Fitting a minibinder to a methionine sulfoxide reductase

A phenylalanine sits near the N-terminus of free methionine-R-sulfoxide reductase, an enzyme from the Terrabacteria group. It lies at one end of the site explored here, a helical surface that runs into a short polar loop. The binder is a 72-residue minibinder that faces it with two helices. All structures and outcomes below are computed predictions, unchecked by experiment.

The target sequence: MNYVFLLESAKSLLQDSPNNLSLLSNASAFIKDNFDNLNWVGFYLFDGTKLTLGPFQGKVACEIIHPGRGVCGTAYVTKETQVIPDVHAIDNHIACDAASMSETVIPIMNHGEVWGVFDLDAPITNRFDEEFVDFLQKYVEILTKYIDFNKSLI

The starting binder: QPLTAEEEKLLEMIIALRRMIEEKEESEDAESAETKKEIRELKRQLKSVALTLMIEMRRSAEREAERRRRRQ

Predicted structure:
Amino acid sequence: MNYVFLLESAKSLLQDSPNNLSLLSNASAFIKDNFDNLNWVGFYLFDGTKLTLGPFQGKVACEIIHPGRGVCGTAYVTKETQVIPDVHAIDNHIACDAASMSETVIPIMNHGEVWGVFDLDAPITNRFDEEFVDFLQKYVEILTKYIDFNKSLI
Amino acid sequence: QPLTAEEEKLLEMIIALRRMIEEKEESEDAESAETKKEIRELKRQLKSVALTLMIEMRRSAEREAERRRRRQ
């Protein structure tokens, strides 16, 4: 299965969602179903002061992430995709799941501001190579076409 | 893994539905109430077929995983 096929499948599946909750829930499940070696795939949404847990696939997670804290908090303040080949090699990692070894976080932008982040964790190091990150960034671009930015989840 | 015949049929349906939506969205009467209703219906059908394809692909992956377990 290749990335082009997956992006086209995502467009067909994720369009016409009834609200952001359904959209992001299936967006998390789509990635979790189609890729191995991922132990957590989900979203955090910015509420005006902090990132809070949104829809996800995986084990129980941290509910609140403050700007600048951890990989998600860094993605928020920098407005840039974060790719962490080894979470144990950095000081600014929040260990919500002890099995996590690598992580990528992609900010979801609305008019130059972070609306939320798309967070993926893997139980192996170096899971997020350049091609996979490029795919995930394009995947987030698709999501931004379907998100209702005037809402949180509902 | 190559797609099954059912998965290929579902993919062909997705391609056809997307083309039909594009043609109606680019038509002279795209803004009419009737054409908008037709587009909405086609989009609903597209989502349904896409969901069915995802379910069939998961079922195929589960059969392959079970076959590997039996060989071990």

That phenylalanine is the target's F5. Its helix continues through E8, S9, K11, S12, L13 and L14 to the loop of Q15, D16 and S17, while another helix supplies F30, D33 and N34. Each variant is built on and compared with the working design, the best binder so far, which at first is the starting one. Substitutions always refer to the binder.

Does L51Y, in the second helix, make a better binder? No, the two are predicted to be on par. Tyrosine rests against the target's L13 just as leucine does, while the binder's K47 slips off the target's D16. The larger ring seems to have room but little to gain, so the working design keeps leucine.

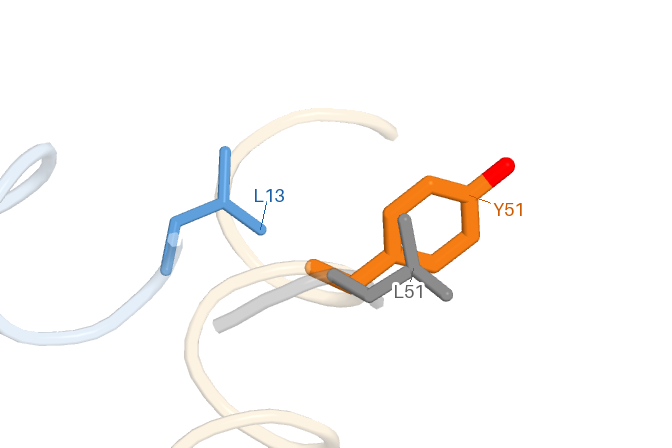
L51Y beside the target's L13, with the old side chain in gray, the new one in orange and target residues in blue. Each close-up shows one of several predicted models, with close polar atoms joined by dashes; the discussion ignores those that don't recur across predictions.

Should K47I, also in the second helix, be a priority to make? No, predicted binding falls sharply. The lysine hydrogen bonds to the target's S17 and to the backbone of L13 and Q15, and lies against D16. With isoleucine, no reliable bound arrangement emerges. Backbone carbonyls at the end of a helix welcome hydrogen bond donors, and a hydrocarbon side chain offers none.

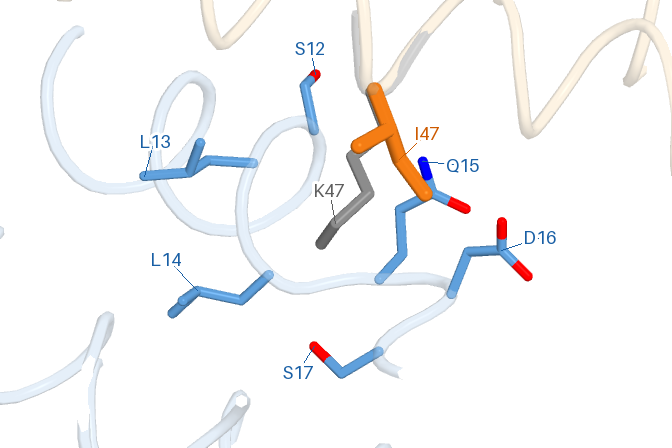
K47I laid onto the earlier design's pose, with target residues S12 through S17.

True or false: R18M, in the first helix, binds less tightly than the working design? True, according to the prediction. Arginine forms a salt bridge with the target's E8, though it also sits near the like charge of K11. Methionine still touches E8 but cannot pair with its charge, and removing the possible repulsion apparently does not compensate.

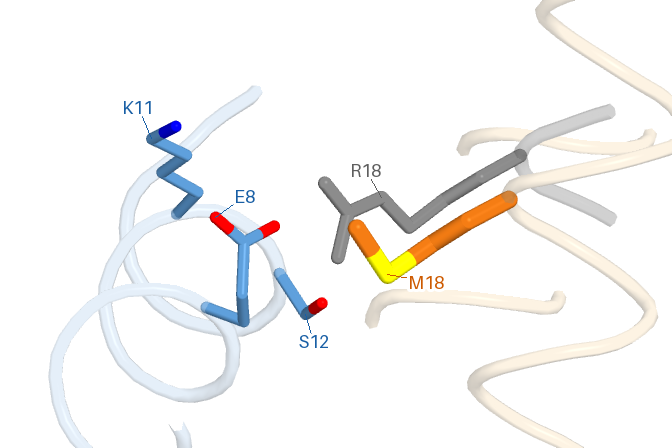
R18M with the target's E8, K11 and S12.

Would I14M and I15M in the first helix, together with K47R, compromise the binder's hold? Yes, the modelled hold weakens. The binder's M14 settles on the target's S9 and S12, where isoleucine only grazes S12, and position 15 stays out of steady contact. The binder's L53 also meets the target's F5. R47 lies against L13 and D16 and bonds to the backbone of Q15 and D16, but loses lysine's bonds to L13 and S17. That rearrangement may be the cost, though the three substitutions cannot be separated here.

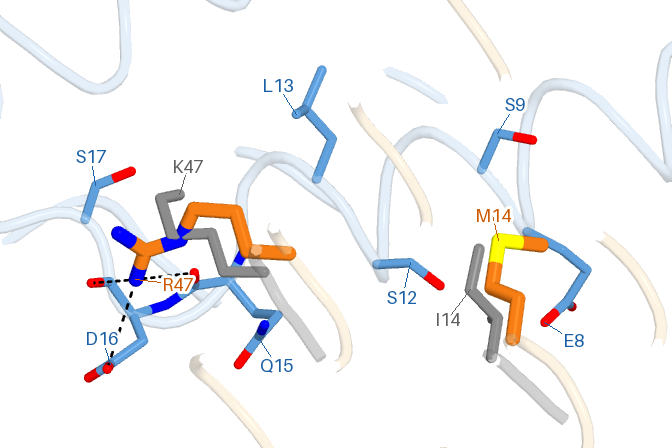
K47R and I14M with target residues including S9, S12, L13, Q15, D16 and S17.

True or false: K47R with M54L, in the second helix, makes a weaker binder? True, it is predicted to be much weaker. The variant alters both the lysine at the target's loop and the methionine resting on the target's F30. Its placement is too uncertain to show which change matters.

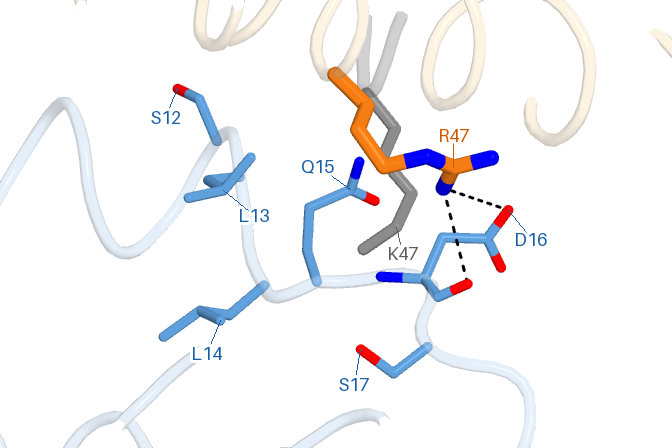
K47R with the target's S12 through S17.

Is K47R on its own an improvement? No, it is a far poorer binder in the prediction, and no dependable pose replaces lysine's hydrogen bonds. Arginine keeps the positive charge, so charge alone seems insufficient. Its broad, flat tip may fit the end of the target's helix less well than lysine's compact amine.

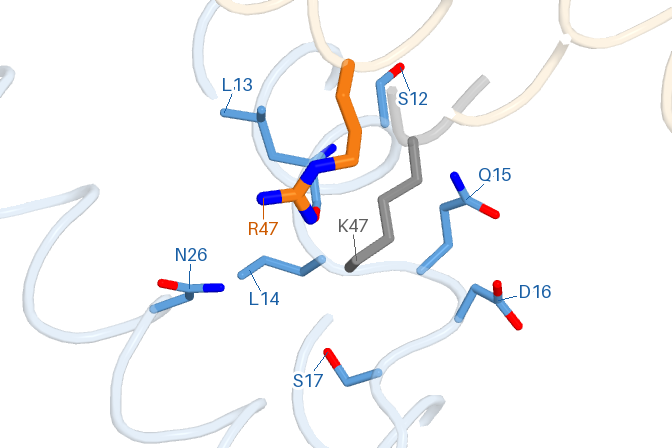
K47R with the target's S12 through S17 and N26.

Does M54D deserve priority? No, computed binding drops. The methionine's contact with the target's F30 gives way to an uncertain pose. Aspartate is short and charged, probably a poor partner for an aromatic ring, and the target's nearby D33 could repel it.

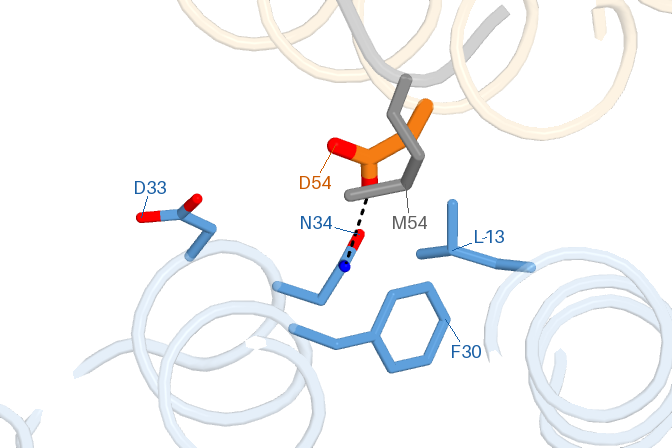
M54D with the target's L13, F30, D33 and N34.

True or false: combining R44I, L46V and A50K in the second helix loosens binding? True, as modelled. Beforehand, R44 only brushes the target's D16, L46 rests on S12, and A50 sits against S12 and L13. Afterward, the binder cannot be placed with confidence. A long, charged lysine in alanine's small space is a plausible culprit, but it is not tested alone.

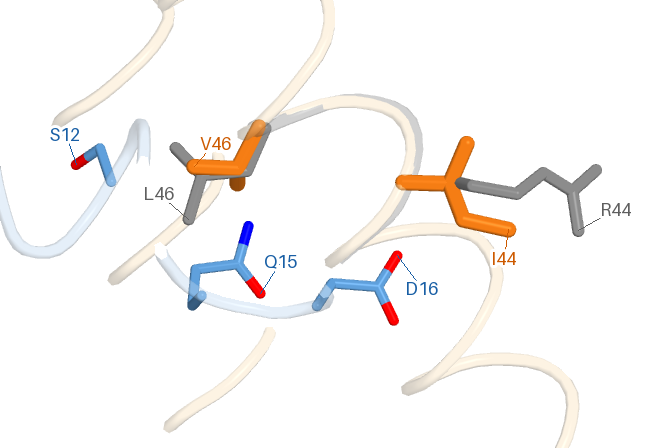
R44I and L46V laid onto the earlier design's pose, with the target's S12, Q15 and D16.

Is R18V likely to compromise the hold? Yes, the prediction has it loosening. The salt bridge to the target's E8 disappears, and valine only skims S12. It seems too short to offer much in exchange.

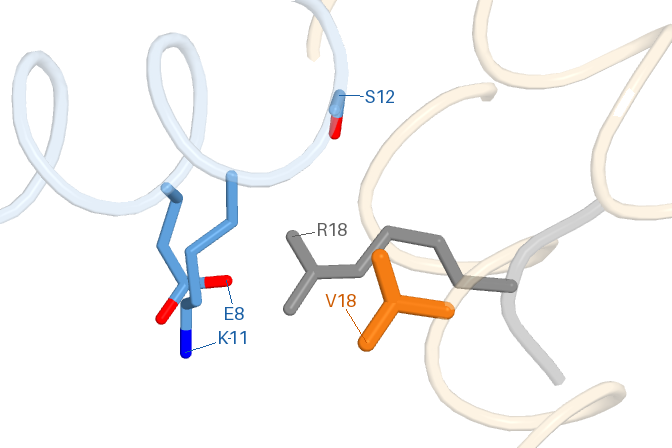
R18V with the target's E8, K11 and S12.

True or false: L11F, in the first helix, weakens the binder when paired with K47R? True, weaker binding is expected. The binder's L11 normally lies against the target's F5, but this variant has no trustworthy pose. Since K47R is damaging alone, the result says little about the phenylalanine.

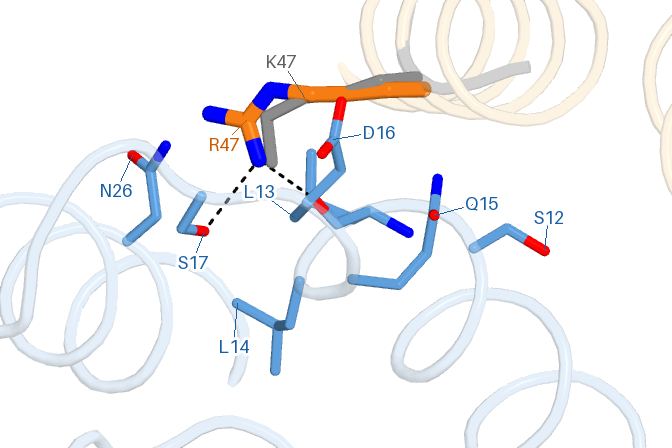
K47R with the target's S12 through S17 and N26.

Does R18W make a better binder? No, it comes out about level in the prediction. Tryptophan gives up the salt bridge to the target's E8 but spreads over K11, S12 and Q15 and hydrogen bonds to S12. Elsewhere, the binder's L3 and L53 reach the target's F5, and its L46 reaches Q15. Broader packing apparently can stand in for the charge pair, but with no clear gain, arginine stays.

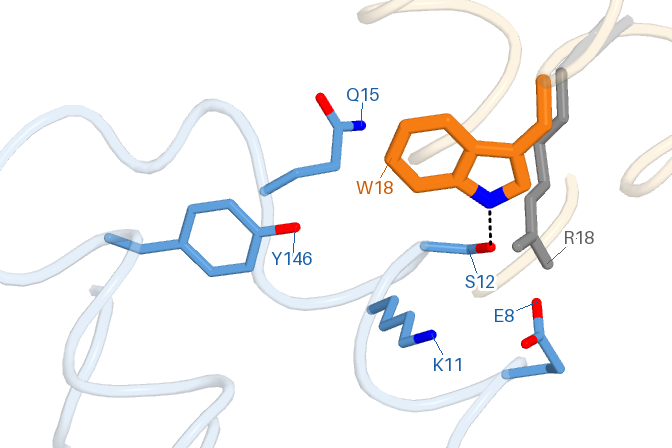
R18W with the target's E8, K11, S12, Q15 and Y146.

Is R18H with R44Y worth prioritizing? No, predicted binding declines. One arginine bridges to the target's E8 and the other scarcely meets D16, and with both replaced the pose is uncertain. Histidine is shorter and mostly uncharged, so it may fail to replace the bridge, though the tyrosine could share the blame.

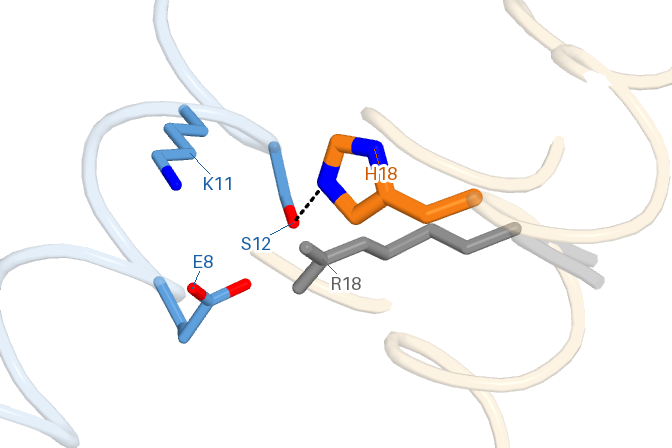
R18H with the target's E8, K11 and S12.

True or false: K47T binds less tightly than the working design? True, and by a wide predicted margin. No convincing pose emerges. Threonine can donate a hydrogen bond, but it is uncharged and probably too short to reach lysine's partners at L13, Q15 and S17 on the target.

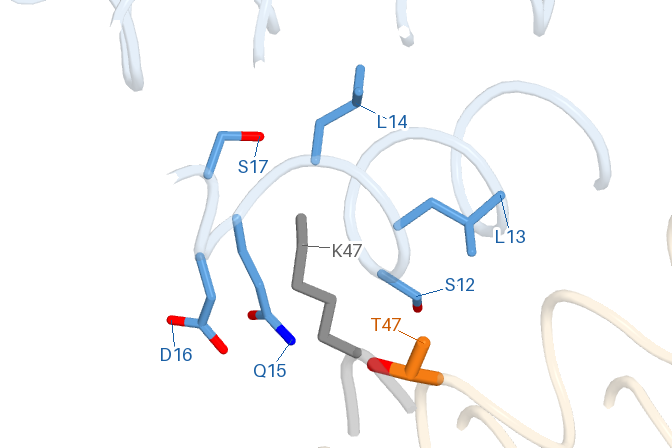
K47T with the target's S12 through S17.

Would I14M and E25R in the first helix, plus R68Q in the second, compromise the hold? Unlikely, as the modelled hold tightens. Methionine lies across the target's S9 and S12, where isoleucine hardly reaches S12. Positions 25 and 68 make no steady target contact before or after. The longer, more flexible M14 is the visible explanation, although the other two could act through charge or helix stability. All three enter the working design.

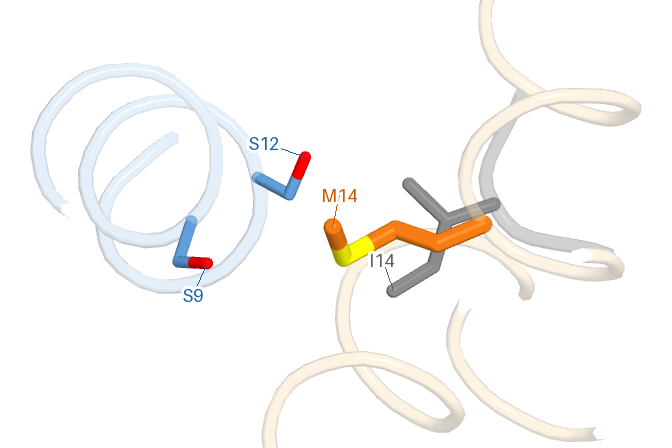
I14M with the target's S9 and S12.

True or false: K47R weakens this updated binder? True, predicted binding falls steeply. The lysine's network at the target's loop again gives way to an unresolved pose, so the three adopted substitutions do not make arginine acceptable.

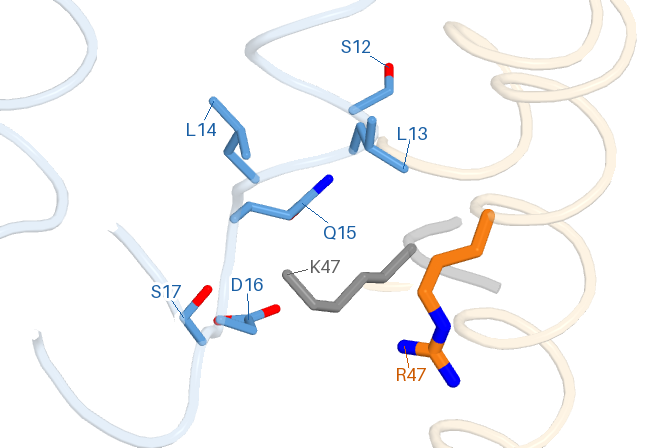
K47R with the target's S12 through S17.

Is a variant with M14Q and R18Y the better binder? No, it is computed to be far poorer. Glutamine keeps contact with the target's S12 but loses S9. In the working design, the binder's R18 bridges to E8, leans on K11 and hydrogen bonds to S12, whereas tyrosine finds no lasting contact. Both positions lose ground, so neither can take sole blame.

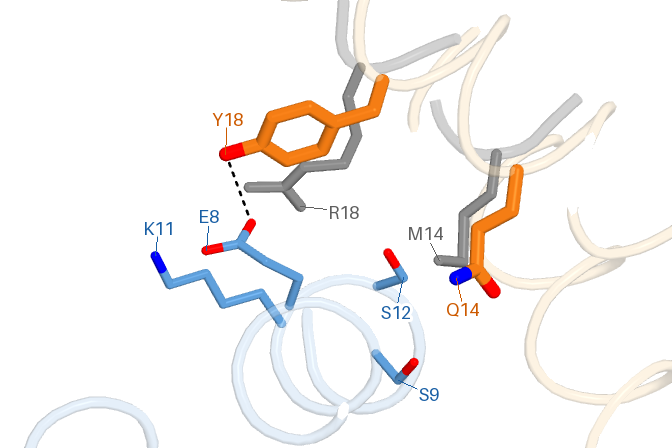
M14Q and R18Y with the target's E8, S9, K11 and S12.

Should L11F with I15M be prioritized? Yes, predicted binding rises. Phenylalanine keeps leucine's contact with the target's F5 and extends to E8. Methionine also reaches E8, where isoleucine has no steady partner. The binder's L3 gains contact with F5, and its L46 with Q15. The pair plausibly covers more of the target's helix, including the hydrocarbon stretch of glutamate's side chain. Neither is tested alone, and both join the working design.

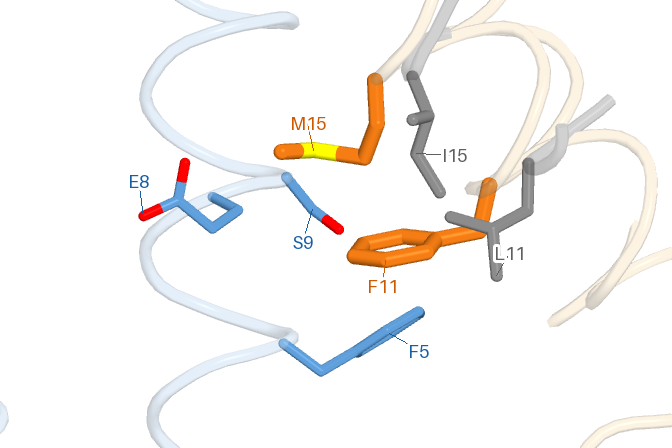
L11F and I15M with the target's F5, E8 and S9.

True or false: L51Y, M54L and E62A, all in the second helix, together loosen binding? True, in the model. Tyrosine retains the contact with the target's L13, and position 62 remains out of steady contact. L54, however, leaves the target's F30 and only grazes L13, D33 and N34. The binder's M14 picks up E8, but R18 loses a hydrogen bond to the E8 backbone and K47 loses its bond to S17. Since L51Y alone was neutral earlier, the shorter reach of leucine at 54 is a reasonable suspect, though unproven.

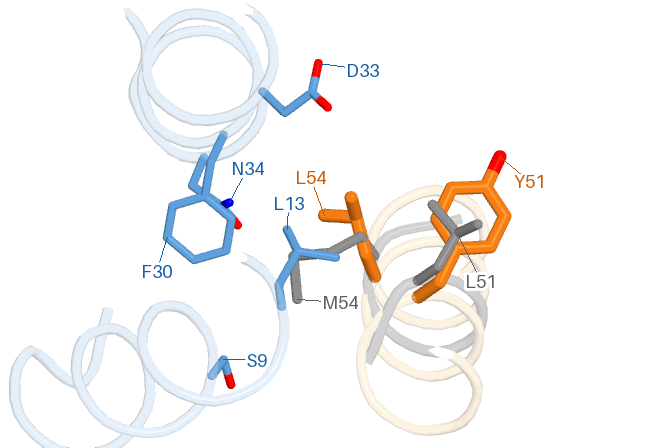
M54L and L51Y with the target's S9, L13, F30, D33 and N34.

Would L46V alone compromise the hold? Unlikely, since it is predicted to tighten. Leucine touches the target's S12 and Q15, while valine touches only S12, and the binder's R18 gains a hydrogen bond to that same serine. The smaller side chain may let the binder settle better around S12, though the contacts do not fully explain the gain. L46V is carried forward.

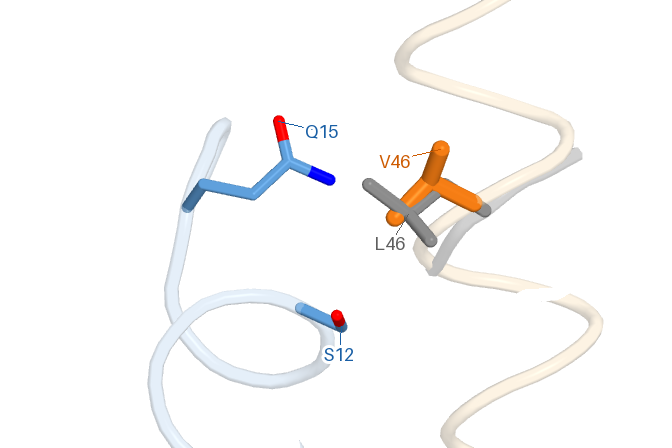
L46V with the target's S12 and Q15.

That variant is the best overall, with L11F, I14M, I15M, E25R, L46V and R68Q relative to the start. It is predicted to bind far better than the starting design, and its interface is modelled with confidence.

The final sequence: QPLTAEEEKLFEMMMALRRMIEEKRESEDAESAETKKEIRELKRQVKSVALTLMIEMRRSAEREAERQRRRQ

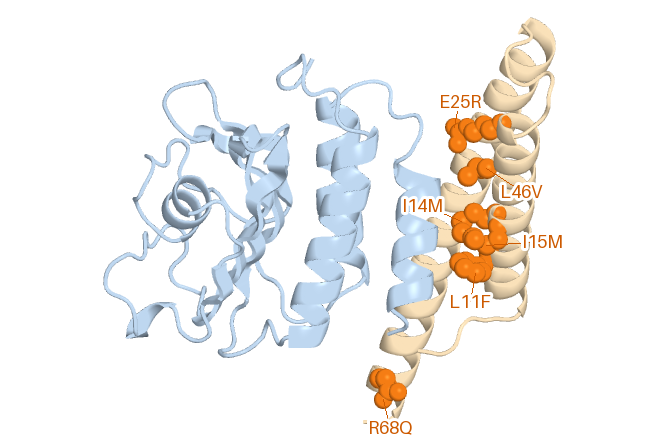
The whole final complex, with the target in pale blue, the binder in pale orange and side chains that differ from the start as orange spheres.

Above all, the predictions favor lysine at binder position 47, bonding to the target's S17 and the backbone of L13 and Q15, with the binder's K43 also engaging the loop. Isoleucine, threonine and even arginine are best avoided at 47. At position 18 they favor arginine, paired with the target's E8 and bonded to S12. Tryptophan roughly matches it in the starting design, while methionine and valine fall short.

Along the target's helix, the predictions favor broad nonpolar coverage: the binder's L3, F11, L53 and M57 around F5, its F11 and M15 over E8, and its M14 across S9 and S12. Near the target's S12, small side chains appear to suit, with valine preferred to leucine at 46 and alanine retained at 50. Methionine at 54 reaches the target's F30, close to a salt bridge between the binder's R58 and the target's D33. Aspartate at 54 is disfavored, while leucine there and lysine at 50 call for caution, having appeared only in combinations predicted to bind less well.